A phenylalanine in a target loop stands out at this site, a hydrophobic side chain among charged neighbours that both the heavy and light chains of the starting antibody Fv reach. The target is an XRE family transcriptional regulator from Bacillota.

Target sequence: MLGTRIAALRREAGLSQAELAQRLQVSPSALGMYEQERREPSMQTLVKLSRELGVTTDYLLTGTPAEKERAELEEMLLGRIRAADQRLEQRRERPFSREELAVLFAAMLMEE

Starting Fv: VH: EVQLVESGGGLVQPGGSLRLSCAASGYTFSNYLINWVRQAPGKGLEWMGWIFVEFARTIYADSVKGRFTFSLDTSKSTAYLQMNSLRAEDTAVYYCARTKKFFVLGYWGQGTLVTVSS VL: DIQMTQSPSSLSASVGDRVTITCKASQNINSWLAWYQQKPGKAPKALIYSASTLLSGVPYRFSGSGSGTDFTLTISSLQPEDFATYYCQQSYDFAFTFGQGTKVEIK

Here is the predicted structure of the unmutated complex.
Amino acid sequence: MLGTRIAALRREAGLSQAELAQRLQVSPSALGMYEQERREPSMQTLVKLSRELGVTTDYLLTGTPAEKERAELEEMLLGRIRAADQRLEQRRERPFSREELAVLFAAMLMEE
Amino acid sequence: EVQLVESGGGLVQPGGSLRLSCAASGYTFSNYLINWVRQAPGKGLEWMGWIFVEFARTIYADSVKGRFTFSLDTSKSTAYLQMNSLRAEDTAVYYCARTKKFFVLGYWGQGTLVTVSS
Amino acid sequence: DIQMTQSPSSLSASVGDRVTITCKASQNINSWLAWYQQKPGKAPKALIYSASTLLSGVPYRFSGSGSGTDFTLTISSLQPEDFATYYCQQSYDFAFTFGQGTKVEIK
Repeated sequence: MLGTRIAALRREAGLSQAELAQRLQVSPSALGMYEQERREPSMQTLVKLSRELGVTTDYLLTGTPAEKERAELEEMLLGRIRAADQRLEQRRERPFSREELAVLFAAMLMEE
Repeated sequence: EVQLVESGGGLVQPGGSLRLSCAASGYTFSNYLINWVRQAPGKGLEWMGWIFVEFARTIYADSVKGRFTFSLDTSKSTAYLQMNSLRAEDTAVYYCARTKKFFVLGYWGQGTLVTVSS
Repeated sequence: DIQMTQSPSSLSASVGDRVTITCKASQNINSWLAWYQQKPGKAPKALIYSASTLLSGVPYRFSGSGSGTDFTLTISSLQPEDFATYYCQQSYDFAFTFGQGTKVEIK
């Protein structure tokens, strides 16, 4: 399902596999394997796919295309981020960077 | 098929050290959290912490912070739990578990027994 | 840390009974709660995430409800394979915590 969504969105954007692979900084064969579901992309690559294809990571991972569902999920995650910052301070842990939080957010949405 | 296999459990004396391994397969190792969870004989589950493989970022439970360390060998798709200054109360079955959606622990290894005894 | 308290600690029931297990969080965790089943000598198995969403392959007799601080796992008609220990677990905080467990035994 992830692979077919990537392929469909790429075609909708008018991009060849080689063109999208260049934007993602992966080989065209790696992108081909992602689309064929022969290889799972890294979370960093999923975030780049989201940006380049103009969709949320939650749509890529779940196929659920609802603005209200996205807004509810984002609100839940923002509430969690605030609580996590408070808990990290109490635990004398360093805060998560924006990149770490973005990749944790993507990992939280992974279907299996 | 996602699989997690713990190894390295055994008998160790108080004050000793032991390293557990969690060999992962069937998925892209870097994309997920590996959690360590232990269960003392006849007791409930105790979360010990997790490592997010992509950044090697760790969060530890207070009960193990300072004595136990999580680490990785990404070339072997393996997570490690280094346990130091072991005590009798560390006797437990140790599990590794990988997250699914909303951080539910959807995949578990079979567990490995650590016994801390004189 | 967020404390999770389960009730009861154990219960006895017969096949066909409706079984209800509760879990209370020490603070609001919205719906970031999972339920696990564990049989003796086995690893836990996830049943429910997000308070009420069943994992694939979990029988529909299992259901979860609640939000905020009070959560319930219900087994609508207990089957022989359901005699096990059940755990709730919050993932609202980055430091996850489990409840102490509820053992469901044959009456």

All structures are computed, and each change in affinity is a model's estimate from the predicted interface, not a measurement. Antibody residues are marked heavy or light and numbered sequentially along each chain; unmarked residues belong to the target. Each step is compared with the reference, the best design up to that point.

## Step 1: heavy Tyr32

The first mutation puts proline in place of heavy Tyr32, a CDR-H1 residue resting against Met110 and Glu112. Predicted affinity is about the same, so the starting design remains the reference. Proline makes no lasting target contact, which suggests that the ring's contacts with the target's tail are dispensable.

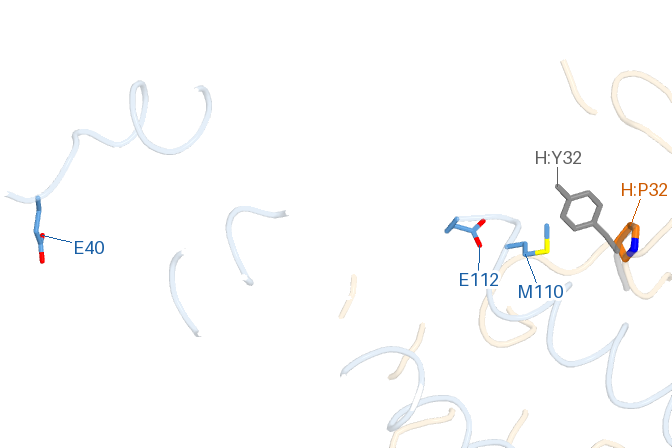
Proline in place of heavy Tyr32 near Glu40, Met110 and Glu112, with the old side chain gray, the new one orange and target residues blue. Only one of the repeated predictions is pictured each time, with dashes for its possible hydrogen bonds; some don't hold up in repeat predictions, and the text doesn't count them.

## Step 2: light Gln27

Threonine goes in place of light Gln27, which grazes Arg87 from CDR-L1. Predicted affinity holds level, and the mutation is dropped. Threonine has no steady partner, and the backbone of light Tyr92 loses its hydrogen bond to Arg80 at no evident cost.

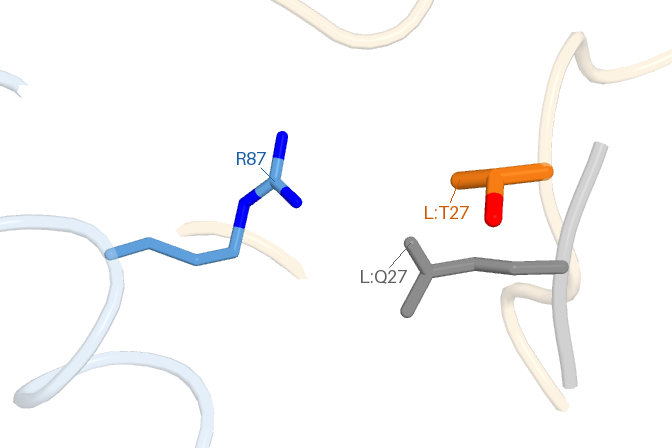
Threonine in place of light Gln27, with Arg87.

## Step 3: light Gln27

Serine is tried in place of the same light Gln27, at the edge of Arg87's reach. Predicted affinity again shows no real change, and the reference stands. Serine also lacks a steady contact, so the glutamine probably contributes little.

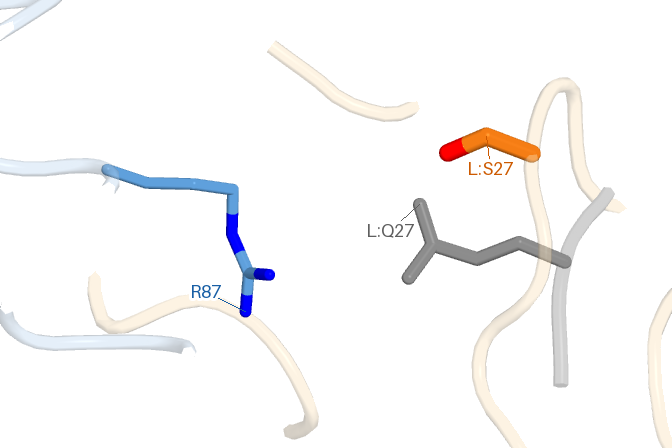
Serine in place of light Gln27, with Arg87.

## Step 4: heavy Phe55

This step puts tyrosine in place of heavy Phe55, which lies against Glu99, Glu100 and Val103 from CDR-H2. With predicted affinity essentially unchanged, phenylalanine stays. Tyrosine keeps Glu100 and Val103 but leaves Glu99, and its hydroxyl finds no hydrogen bond on the target.

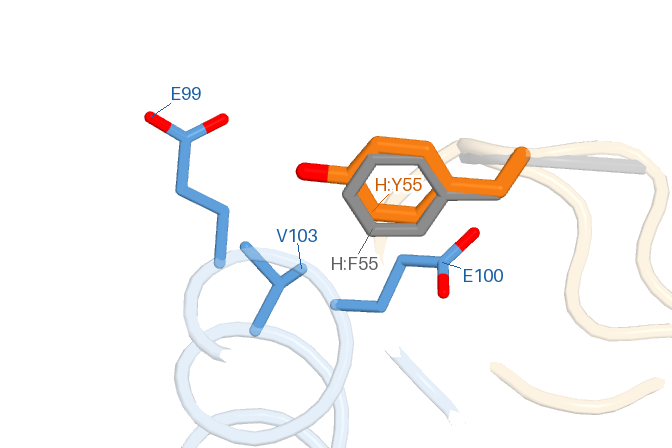
Tyrosine in place of heavy Phe55 near Glu99, Glu100 and Val103, with the old binder laid onto the new pose.

## Step 5: light Ala95

Isoleucine goes in place of light Ala95, a CDR-L3 residue touching Arg91. Predicted affinity rises, and this design becomes the reference. Isoleucine reaches both Arg87 and Arg91, while light Tyr92, Asp93 and Phe94 gain contacts with Gly79, Ala83 and Arg80, respectively. The larger side chain likely covers the arginines' aliphatic stems and settles the loop against the helix.

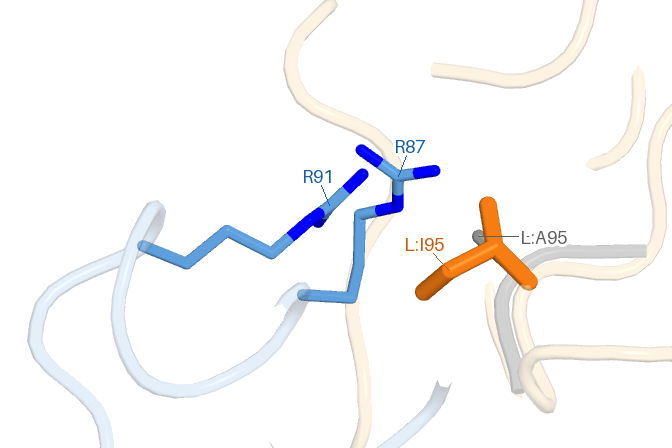
Isoleucine in place of light Ala95, with Arg87 and Arg91.

## Step 6: heavy Thr28

The next mutation is histidine in place of heavy Thr28, which meets Glu40 from CDR-H1. Predicted affinity scarcely moves, and threonine is retained. Histidine only brushes Glu40, and a new hydrogen bond from heavy Tyr107 to Glu112 brings no net benefit.

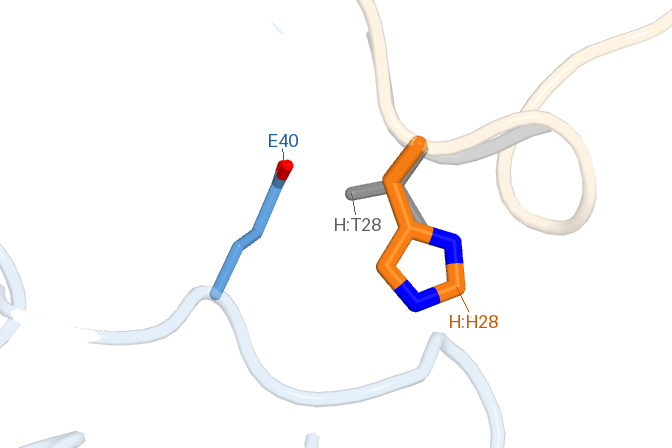
Histidine in place of heavy Thr28, with Glu40.

## Step 7: heavy Arg57 and light Ile95

Glutamine in place of heavy Arg57 is combined with threonine in place of light Ile95. The CDR-H2 arginine forms a salt bridge with Glu100, hydrogen-bonds to the Arg94 backbone and lies against Arg94 and Phe96; the isoleucine covers Arg87 and Arg91.

Predicted affinity falls, and the pair is discarded. The model cannot place this variant reliably, so its contacts are unknown. Losing the positive charge, the hydrophobic bulk or both could be responsible.

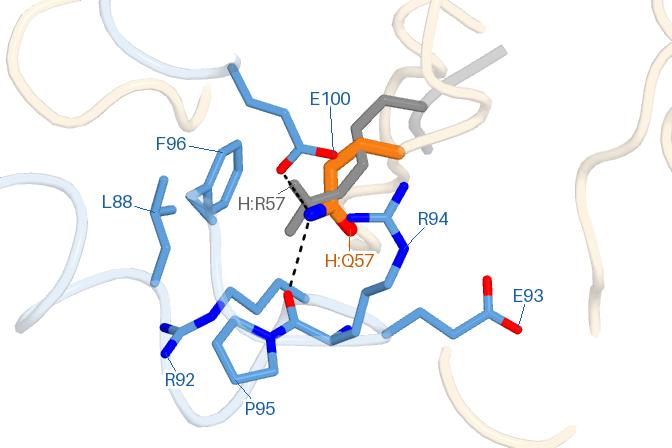
Glutamine in place of heavy Arg57, with Arg94, Phe96, Glu100 and nearby target residues.

## Step 8: heavy Trp50 and Lys100

Tyrosine goes in place of both heavy Trp50, which rests on Phe96, and heavy Lys100, a CDR-H3 residue skimming Met110, Glu111 and Glu112. The result is a fall in predicted affinity, and neither is kept.

Heavy Tyr50 hardly reaches Phe96, heavy Tyr100 leans on Glu111, and heavy Lys101 loses its backbone hydrogen bond with Met110. A smaller ring over Phe96 and less positive charge beside the acidic tail are both plausible causes.

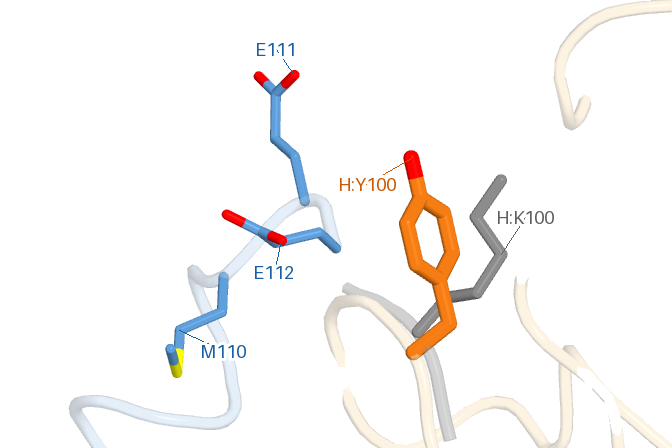
Tyrosine in place of heavy Lys100, with Met110, Glu111 and Glu112.

## Step 9: heavy Glu54 and Phe55

This step puts alanine in place of heavy Glu54, which touches Gln44, and proline in place of heavy Phe55, which meets Glu99, Glu100 and Val103. Predicted affinity rises, and both mutations enter the reference.

Alanine just grazes Val103, proline keeps the phenylalanine's partners, and heavy Arg57 now also lies against Glu100. Removing a negative charge near the target's glutamates may help, as may stiffening CDR-H2, but neither mutation is tested alone.

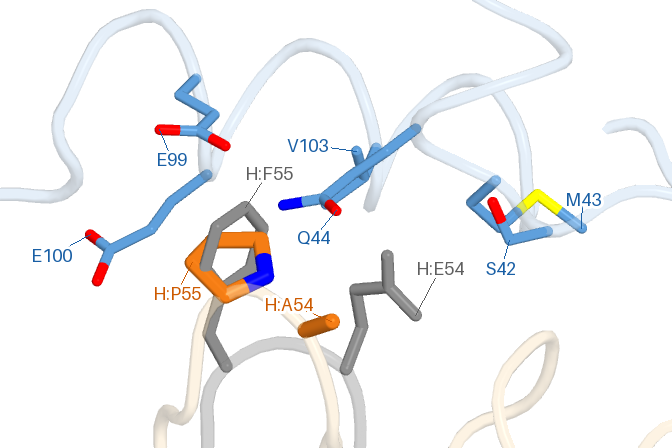
Alanine and proline in place of heavy Glu54 and Phe55, with Gln44, Glu99, Glu100, Val103 and nearby target residues.

## Step 10: heavy Lys100

Arginine is tried in place of heavy Lys100, which now lies against Glu112. Predicted affinity stays about where it was, and lysine remains. Arginine keeps the same contact and charge, so the acidic tail seems to accept either.

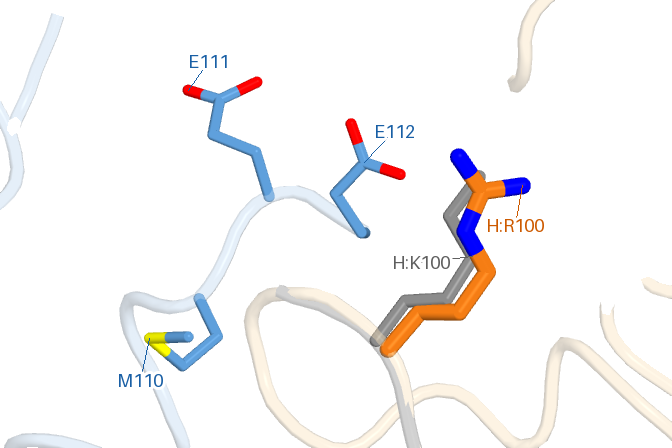
Arginine in place of heavy Lys100, with Met110, Glu111 and Glu112.

## Step 11: heavy Arg57 and light Ile95

Tyrosine in place of heavy Arg57 accompanies valine in place of light Ile95. The arginine bridges to Glu100 and engages Arg94 and Phe96, while the isoleucine spans Arg87 and Arg91. Predicted affinity falls sharply, leaving the reference as it is.

Tyrosine preserves the Arg94 backbone hydrogen bond and the packing against Arg94 and Phe96, but loses Glu100. Valine reaches only Arg91. As in step 7, the charge goes and the isoleucine shrinks together, so their shares of the loss cannot be separated.

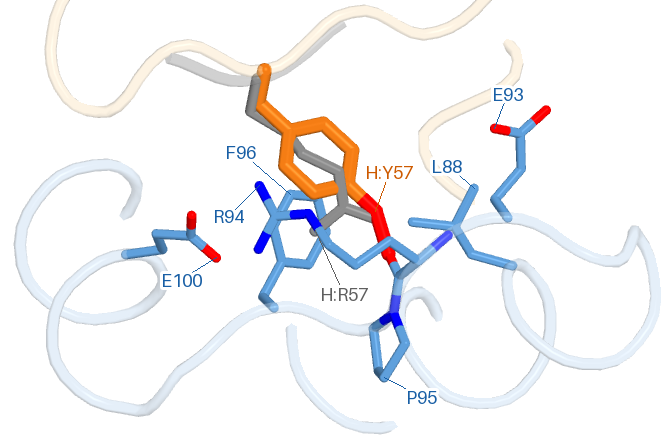
Tyrosine in place of heavy Arg57, with Arg94, Phe96, Glu100 and nearby target residues.

## Step 12: heavy Leu33

Isoleucine goes in place of heavy Leu33, a CDR-H1 residue touching Leu104. No clear change in predicted affinity follows, and leucine stays. Isoleucine shifts to Ala107 while heavy Phe52 picks up Leu104, apparently an even exchange of hydrophobic contacts.

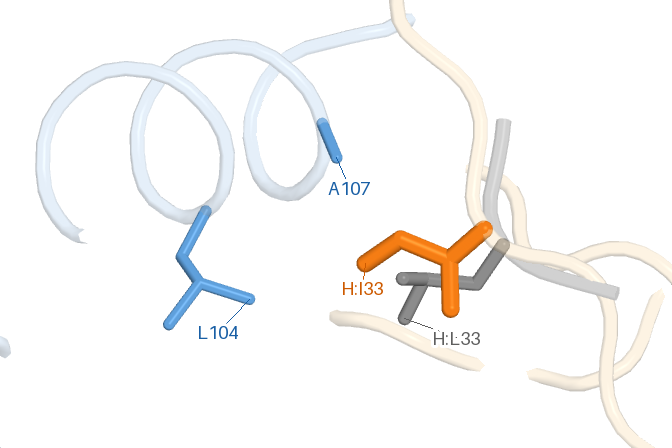
Isoleucine in place of heavy Leu33, with Leu104 and Ala107.

## Step 13: light Trp32

The mutation here is asparagine in place of light Trp32, whose ring lies against Arg80 and Met108 from CDR-L1. Predicted affinity is little altered, and the reference keeps tryptophan. Asparagine hydrogen-bonds to Arg80 and heavy Phe102 takes up Met108, which may compensate for the missing ring.

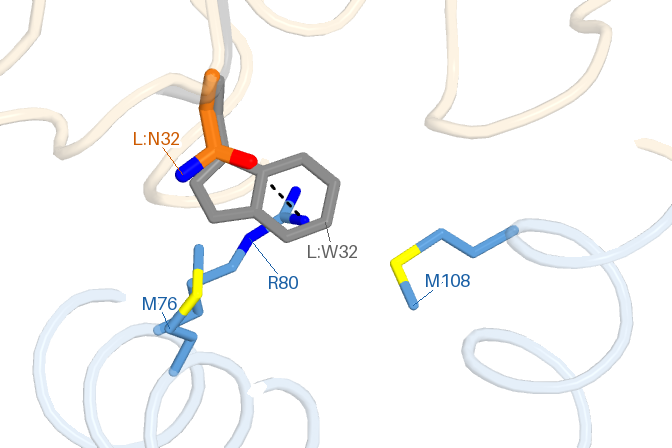
Asparagine in place of light Trp32, with Met76, Arg80 and Met108.

## Step 14: heavy Thr28

Glutamine is put in place of heavy Thr28, which has no steady partner in the current reference. Predicted affinity remains level, and the mutation is set aside. Glutamine finds no partner either, consistent with a peripheral position.

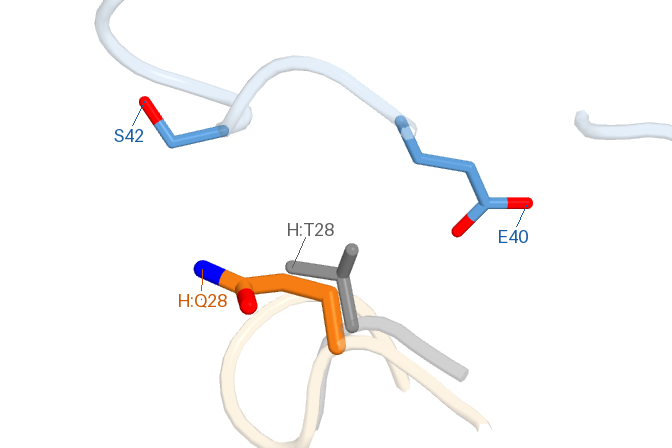
Glutamine in place of heavy Thr28, with Glu40 and Ser42.

## Step 15: light Tyr92

Methionine goes in place of light Tyr92 in CDR-L3. The tyrosine covers Gly79, Arg80 and Ala83, hydrogen-bonds to the Gly79 backbone and uses its own backbone to bond to Arg80. Predicted affinity rises sharply, and this design becomes the reference.

Methionine touches only Ala83. Elsewhere, heavy Phe52 regains Ala107 and heavy Arg57 adds a hydrogen bond to the Pro95 backbone, though some other contacts lapse. A flexible side chain may let the Fv seat better, but the local contacts do not explain so large a gain.

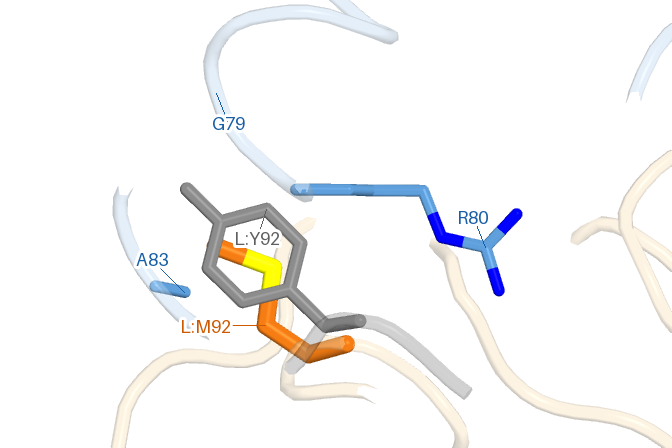
Methionine in place of light Tyr92, with Gly79, Arg80 and Ala83.

## The resulting design

The best design overall carries heavy Ala54 and Pro55 with light Met92 and Ile95. Its predicted affinity is far above that of the start, and its modelled interface is moderately confident.

Final Fv: VH: EVQLVESGGGLVQPGGSLRLSCAASGYTFSNYLINWVRQAPGKGLEWMGWIFVAPARTIYADSVKGRFTFSLDTSKSTAYLQMNSLRAEDTAVYYCARTKKFFVLGYWGQGTLVTVSS VL: DIQMTQSPSSLSASVGDRVTITCKASQNINSWLAWYQQKPGKAPKALIYSASTLLSGVPYRFSGSGSGTDFTLTISSLQPEDFATYYCQQSMDFIFTFGQGTKVEIK

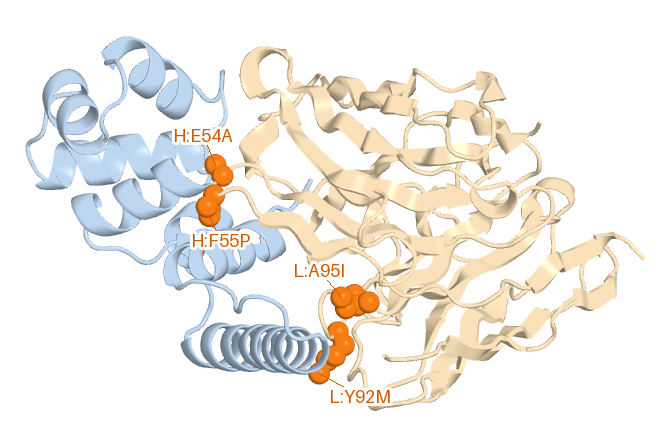
The final complex, with the target pale blue, the binder pale orange and side chains that differ from the start as orange spheres.

## What the target wants

The predictions favor hydrophobic cover over Phe96, Val103, Leu104, Ala107 and Met108, supplied by heavy Trp50, Phe52 and Phe103 and light Phe94. Charged partners surround this patch: heavy Arg57 for Glu100, heavy Lys101 for Glu111, lysine or arginine at heavy 100 near Glu112, and light Asp93 and heavy Asp62 for Arg87 and Arg91. Most of these are supported by modelled contacts rather than individual mutations.

The clearest preferences lie in CDR-L3: isoleucine over alanine at light 95, against Arg87 and Arg91, and methionine over tyrosine at light 92, beside Ala83. In CDR-H2, the compact, uncharged pair of heavy Ala54 and Pro55 is favored. The substitutions tried at heavy 28, 32 and 33 and light 27 and 32 make little predicted difference.

The predictions argue against neutralizing heavy Arg57 while shrinking light Ile95, and against putting tyrosine at both heavy 50 and 100.